# Mutating a helical minibinder against initiation factor IF-1

Arginine and lysine pose a double problem for a binder: their charged tips need water or a polar partner, while their hydrocarbon stems can lie against nonpolar groups. The site considered here, on translation initiation factor IF-1 from Thermus thermophilus, mixed such residues with tyrosine, methionine and acidic side chains.

Target sequence: MAKEKDTIRTEGVVTEALPNATFRVKLDSGPEILAYISGKMRMHYIRILPGDRVVVEITPYDPTRGRIVYRK

Starting minibinder, 93 residues: GDELARRAARLFRAIARGKSEGIKEEFYEVLDFLLERARRNAAAVFSILDLRDIYDYESEAFRDPEVMREAIELFREVGLDASELEEVLEELQ

Computed backbone of the complex, before any changes:
Amino acid sequence: MAKEKDTIRTEGVVTEALPNATFRVKLDSGPEILAYISGKMRMHYIRILPGDRVVVEITPYDPTRGRIVYRK
Amino acid sequence: GDELARRAARLFRAIARGKSEGIKEEFYEVLDFLLERARRNAAAVFSILDLRDIYDYESEAFRDPEVMREAIELFREVGLDASELEEVLEELQ
Repeated sequence: MAKEKDTIRTEGVVTEALPNATFRVKLDSGPEILAYISGKMRMHYIRILPGDRVVVEITPYDPTRGRIVYRK
Repeated sequence: GDELARRAARLFRAIARGKSEGIKEEFYEVLDFLLERARRNAAAVFSILDLRDIYDYESEAFRDPEVMREAIELFREVGLDASELEEVLEELQ
């Protein structure tokens, strides 16, 4: 299995949809980050809209960017 | 370097051509080597995780040129020679 230990899952609310399937997400922890829709969600044709609650993966290397892996 | 790039390109070509037997373990092993190359590069790590997710969901998606373009960008991001992947991309179009 590919290693996944460098990512942390957290939740937030989408505040803005941007071009190229990217989004601003206000994390429950406070910061607003730039996140993009994961390959898995693209394959499932999941739409993300402002107001949606999402789960994002972030890394310690750049906590201002995330990967959206689930829409609640 | 070049050996990882050639190994990964041959593997991705095989997946795109519909091969699945004996491929899964090799695929994850290649991804682990790519993750080691991507160490501390968030964009590369995310790209590798996207390729894993795509393979896990539907490996036939490797026939999609967009998936191969993403792999080419990943190779460039981690300093691997992408020329063989570019040949795979041309074969898919």

All structures and binding outcomes below came from computational prediction, not from measurement. Each design was made from the running best, initially the starting binder, and compared with it.

## Design 1: Y28M

Binder Tyr28, in helix 2, rested against target Met1. Methionine in its place was predicted to bind worse, though with some doubt, and was not kept. Met28 formed a backbone-to-backbone hydrogen bond with Met1, which required no particular side chain. Other contacts came and went, leaving no clear explanation.

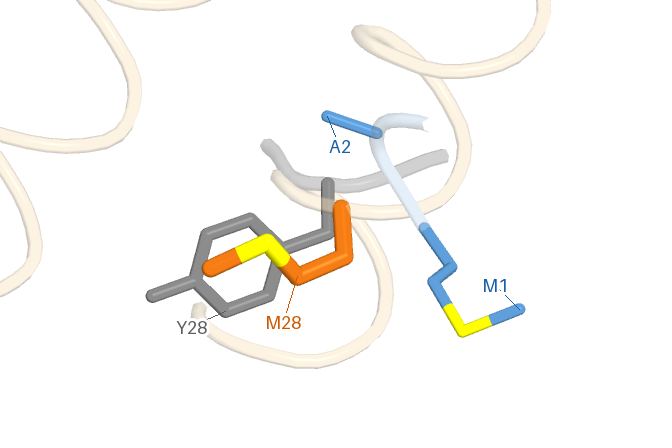
Y28M beside target Met1 and Ala2, with the old side chain gray, the new one orange and target residues blue. Throughout, dashed lines are the polar contacts of just the one model drawn; the text counts only contacts that most of the models share.

## Design 2: F46R and L49F

Both mutations fell in helix 3. Binder Phe46 lay against target Tyr36, Ile58, Thr59, Gly66 and Arg67, while Leu49 only grazed the target. Predicted affinity fell sharply, and the pair was dropped. No reliable binding geometry emerged. Trading a ring for a positive charge near target Arg67 was a plausible cause, but the bulkier Phe49 could also have contributed.

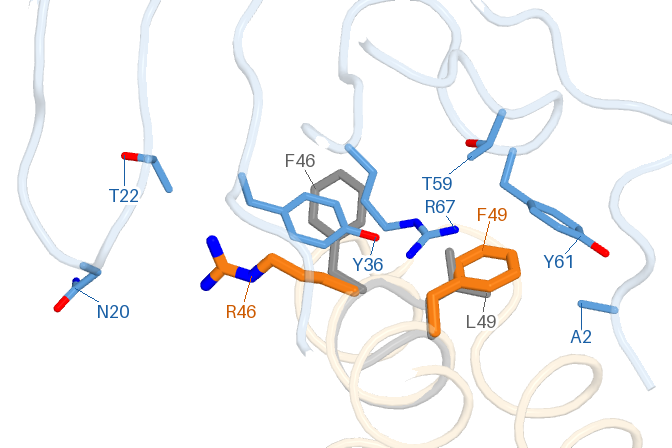
F46R and L49F, with the old binder laid onto the new pose, and target residues including Tyr36, Thr59 and Arg67.

## Design 3: D53E

Binder Asp53, in helix 3, touched target Lys40 and formed a salt bridge with Arg67. Lengthening it by one methylene was predicted to improve binding, and this design became the running best. Glu53 kept both interactions and added a hydrogen bond to the Lys40 backbone, while binder Ala61 met target Met43. The extra reach may have suited this version of the interface.

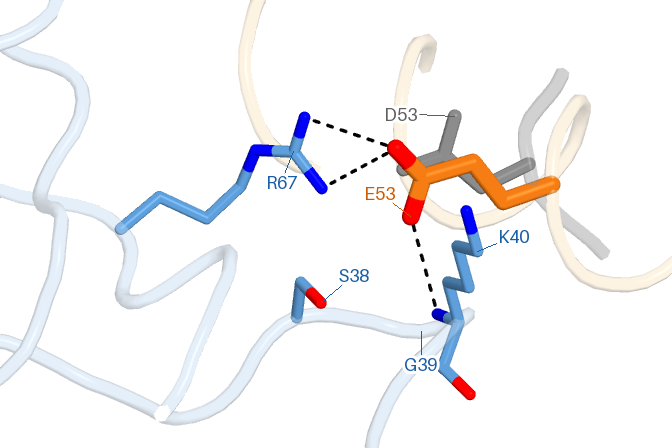
D53E with target Ser38, Gly39, Lys40 and Arg67.

## Design 4: D50Y and E70W

Binder Asp50, in helix 3, hydrogen-bonded to the backbone of target Gly39 and paired with Arg42 and Arg67. Binder Glu70, in helix 5, also paired with Arg42. With aromatics at both positions, the design was predicted to bind far worse and was discarded. Its placement on the target was uncertain. Lost charge pairing and added bulk were likely reasons, although neither mutation was isolated.

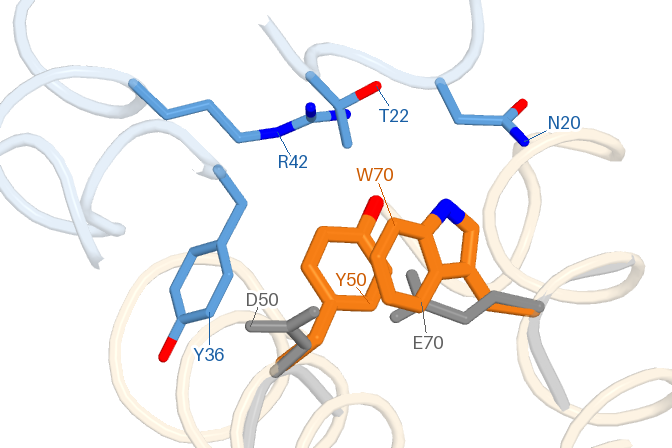
D50Y and E70W, with the old binder overlaid on the new pose, and target Asn20, Thr22, Tyr36 and Arg42.

## Design 5: A43L and Y57L

In helix 3, binder Ala43 had no consistent partner, and Tyr57 leaned on target Met43 and His44. The two leucines were expected to help slightly, and both entered the running best. Leu43 reached target Arg65, while Leu57 lay against target Lys40 and His44. Covering the stems of basic side chains may have supplied the gain, which belonged to the pair.

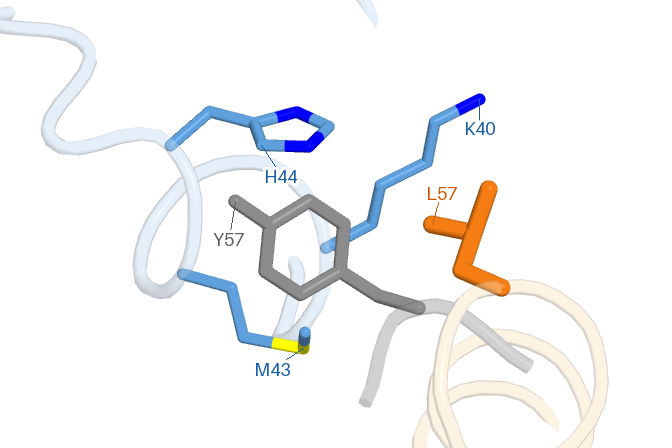
Y57L with target Lys40, Met43 and His44.

## Design 6: A61L

Binder Ala61, in helix 4, now made only glancing contact with target Met43. Predicted affinity rose with leucine, and the mutation was carried forward. Leu61 settled against Met43, probably because a longer nonpolar side chain could better cover the methionine. Binder Glu66 also gained a salt bridge to target Arg42, while binder Leu57 lost touch with target Lys40.

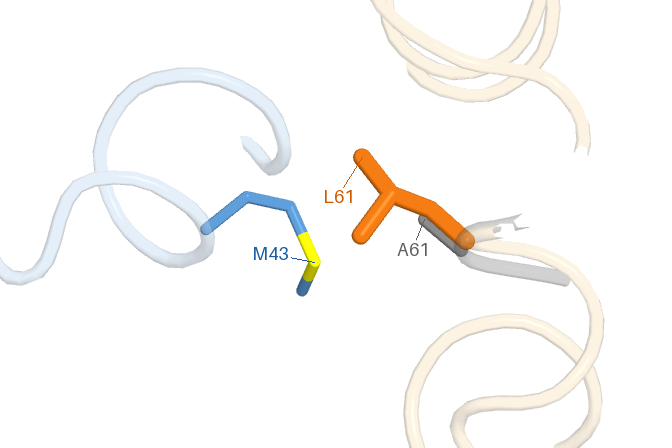
A61L with target Met43.

## Design 7: R40W and F46S

Binder Arg40, in a loop, contacted target Tyr61. Binder Phe46 sat among target Tyr36, Glu57, Thr59, Arg65, Gly66 and Arg67, with a backbone hydrogen bond to Tyr36. Together the mutations were predicted to impair binding severely, so neither was kept. The complex could not be modelled with confidence. Serine would have left much of the ring's space empty, though Trp40 may have done harm too.

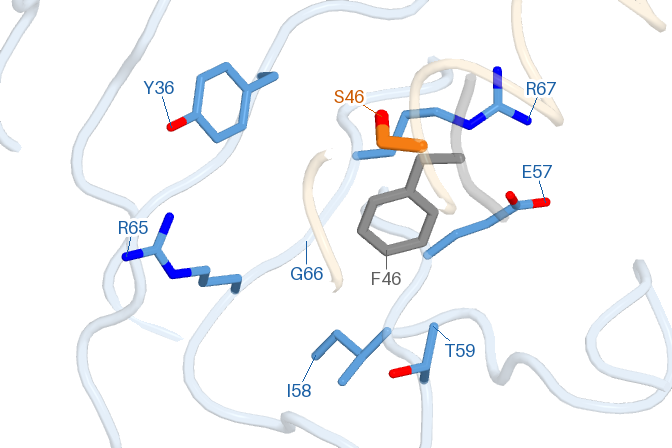
F46S with target residues including Tyr36, Glu57, Thr59 and Arg67.

## Design 8: F46K

Here binder Phe46, with the same broad footprint on the target's strands, was changed alone. The lysine variant was predicted to bind far worse and was set aside. It yielded no dependable contacts, but it did isolate the position. Together with the arginine and serine designs, it suggested that this patch favored a large nonpolar group over polar or positive ones.

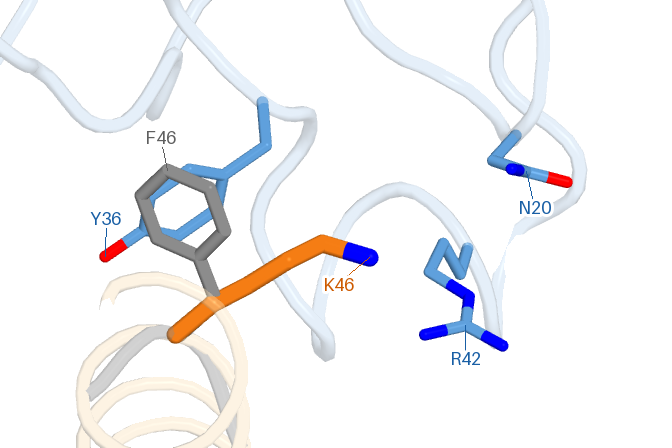
F46K, with the old binder superposed on the new pose, and target Asn20, Tyr36 and Arg42.

## Design 9: L49E and D50E

Binder Leu49 by now lay against target Arg67. Binder Asp50 fitted against target Tyr36, Ser38 and Gly39, hydrogen-bonding to Tyr36 and the Gly39 backbone and pairing with Arg67. Two glutamates were expected to hurt greatly, and the running best stood. No trustworthy arrangement was found. Extra negative charge apparently did not suffice near a basic surface, perhaps because nonpolar contact was lost or the carboxylate at position 50 was displaced.

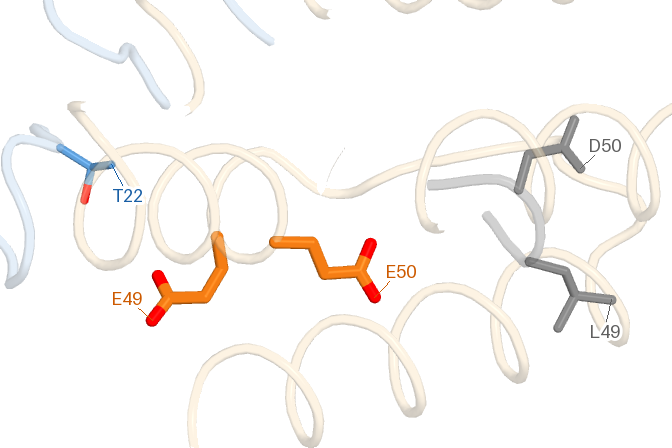
L49E and D50E, with the old binder laid onto the new pose, and target Thr22.

## Design 10: E53D

Binder Glu53, which touched target Lys40 and paired with Arg67, was returned to aspartate. Predicted affinity stayed about the same, and the running best retained Glu53. Asp53 made the same contacts, and helix 2 gained some with the target's N-terminus. The backbone hydrogen bond seen in design 3 had already disappeared from the running best, which might explain why length now mattered little.

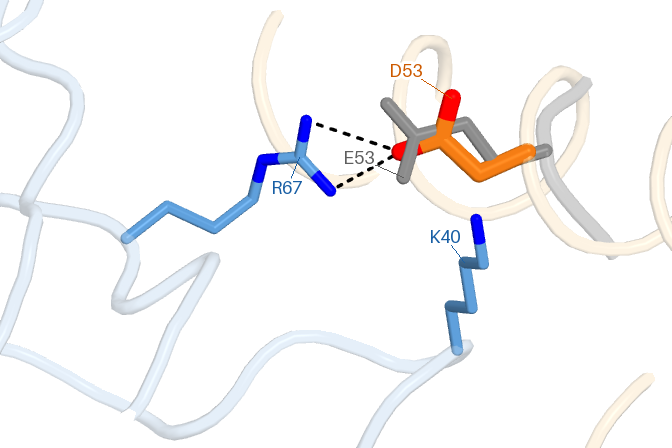
E53D with target Lys40 and Arg67.

## Design 11: L49E and D50M

This design altered binder Leu49, beside target Arg67, and Asp50, the polar partner of target Tyr36, Gly39 and Arg67. Predicted affinity fell steeply, and the mutations were rejected. The binder had no well-defined placement. Methionine could not have reproduced the carboxylate's bonds, but this design shared L49E with design 9, so that mutation might have accounted for both results.

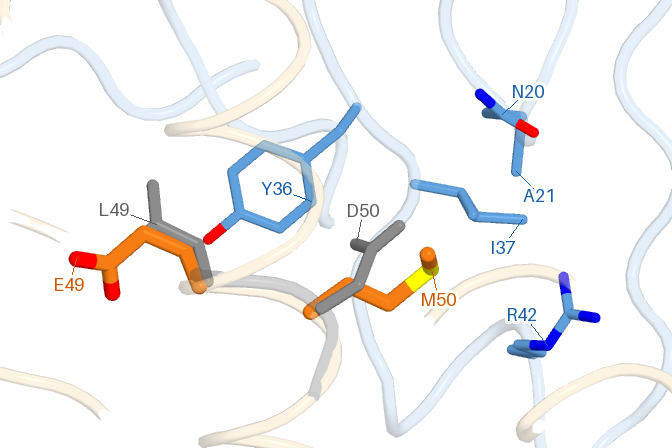
L49E and D50M, with the old binder overlaid on the new pose, and target residues including Tyr36, Ile37 and Arg42.

## Design 12: E70L

Binder Glu70 formed a salt bridge with target Arg42. Leucine there was predicted to impair binding, so glutamate stayed. Leu70 merely brushed Arg42, and elsewhere like charges drew close, including binder Glu53 and target Glu57. Loss of the salt bridge was the simplest interpretation.

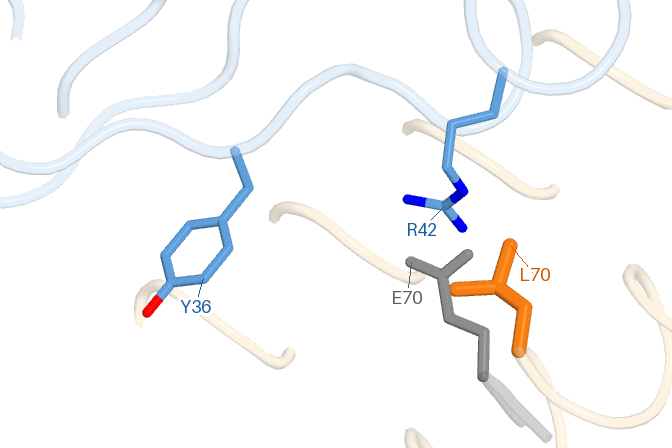
E70L with target Tyr36 and Arg42.

## Design 13: L43A and E53D

Binder Leu43 covered target Arg65, and binder Glu53 engaged target Lys40 and Arg67. Reverting both was expected to hurt badly, and the running best was unchanged. Asp53 preserved its contacts, but Ala43 had no stable partner, and binder Phe46 also lost Arg65. Since E53D alone had been neutral, the result pointed to the loss of Leu43, possibly compounded by the shorter acid.

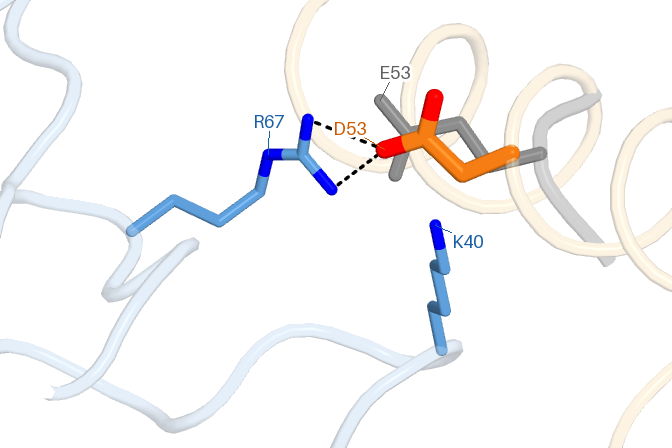
E53D in design 13, with target Lys40 and Arg67.

## Design 14: N41L

Binder Asn41, in the loop before helix 3, only skimmed target Tyr61. The leucine variant was predicted to bind far worse and was not retained. No credible complex emerged, and the contacts did not explain the loss. Asparagine often caps the start of a helix, so a structural role was possible.

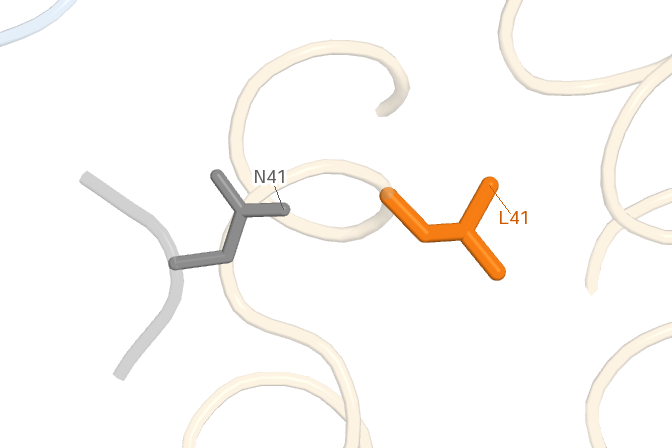
N41L, with the old binder superposed on the new pose and no target residue near enough to draw.

## Design 15: E53D and L61A

Binder Glu53 contacted target Lys40 and Arg67, while binder Leu61 rested on target Met43. Shortening both was predicted to impair binding greatly, and neither change was adopted. Asp53 kept its salt bridge but left Lys40, and Ala61 still touched Met43. Binder Glu66 lost target Arg42, and binder Phe46 lost target Arg65. Read alongside designs 6 and 10, this implicated the loss of Leu61, although the mutations may have interacted.

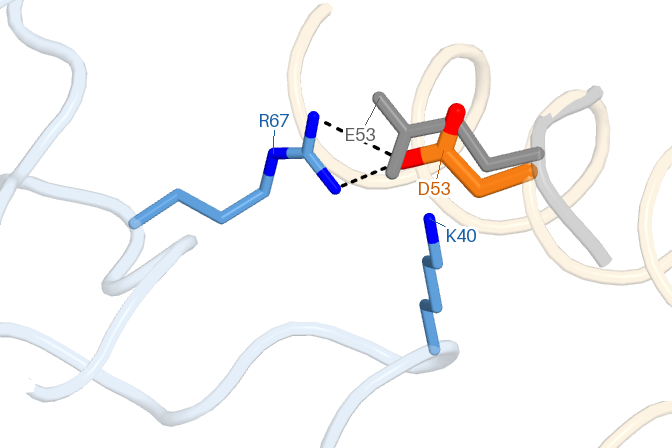
E53D in design 15, with target Lys40 and Arg67.

## The overall best: A43L, D53E, Y57L and A61L

Design 6 remained the best and was predicted to bind far better than the starting binder. Its modelled interface carried moderate confidence.

Final sequence: GDELARRAARLFRAIARGKSEGIKEEFYEVLDFLLERARRNALAVFSILDLREIYDLESELFRDPEVMREAIELFREVGLDASELEEVLEELQ

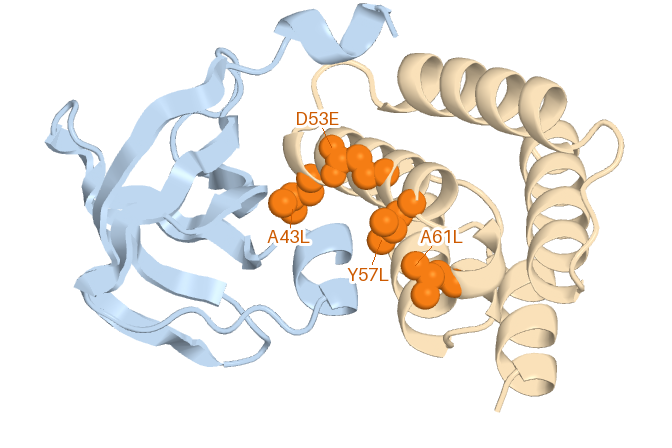
The final complex, with the target pale blue, the binder pale orange and the mutated side chains as orange spheres.

## What the predictions favored

Helix 3 carried the core of the interface. The predictions favored phenylalanine at binder position 46, against the target's strands, and leucines at 43 and 61 to reach target Arg65 and Met43. Binder Leu49, Asp50 and Leu57 belonged to the favored arrangement, although those positions were changed only in double mutants.

Acids were favored where they met target arginines: binder Asp50 and either acid at position 53 for Arg67, and binder Glu70 for Arg42. The predictions argued against polar or positive residues at binder position 46, replacing Leu49 and Asp50 together, shrinking Leu43 or Leu61, and putting leucine in place of Asn41 or Glu70.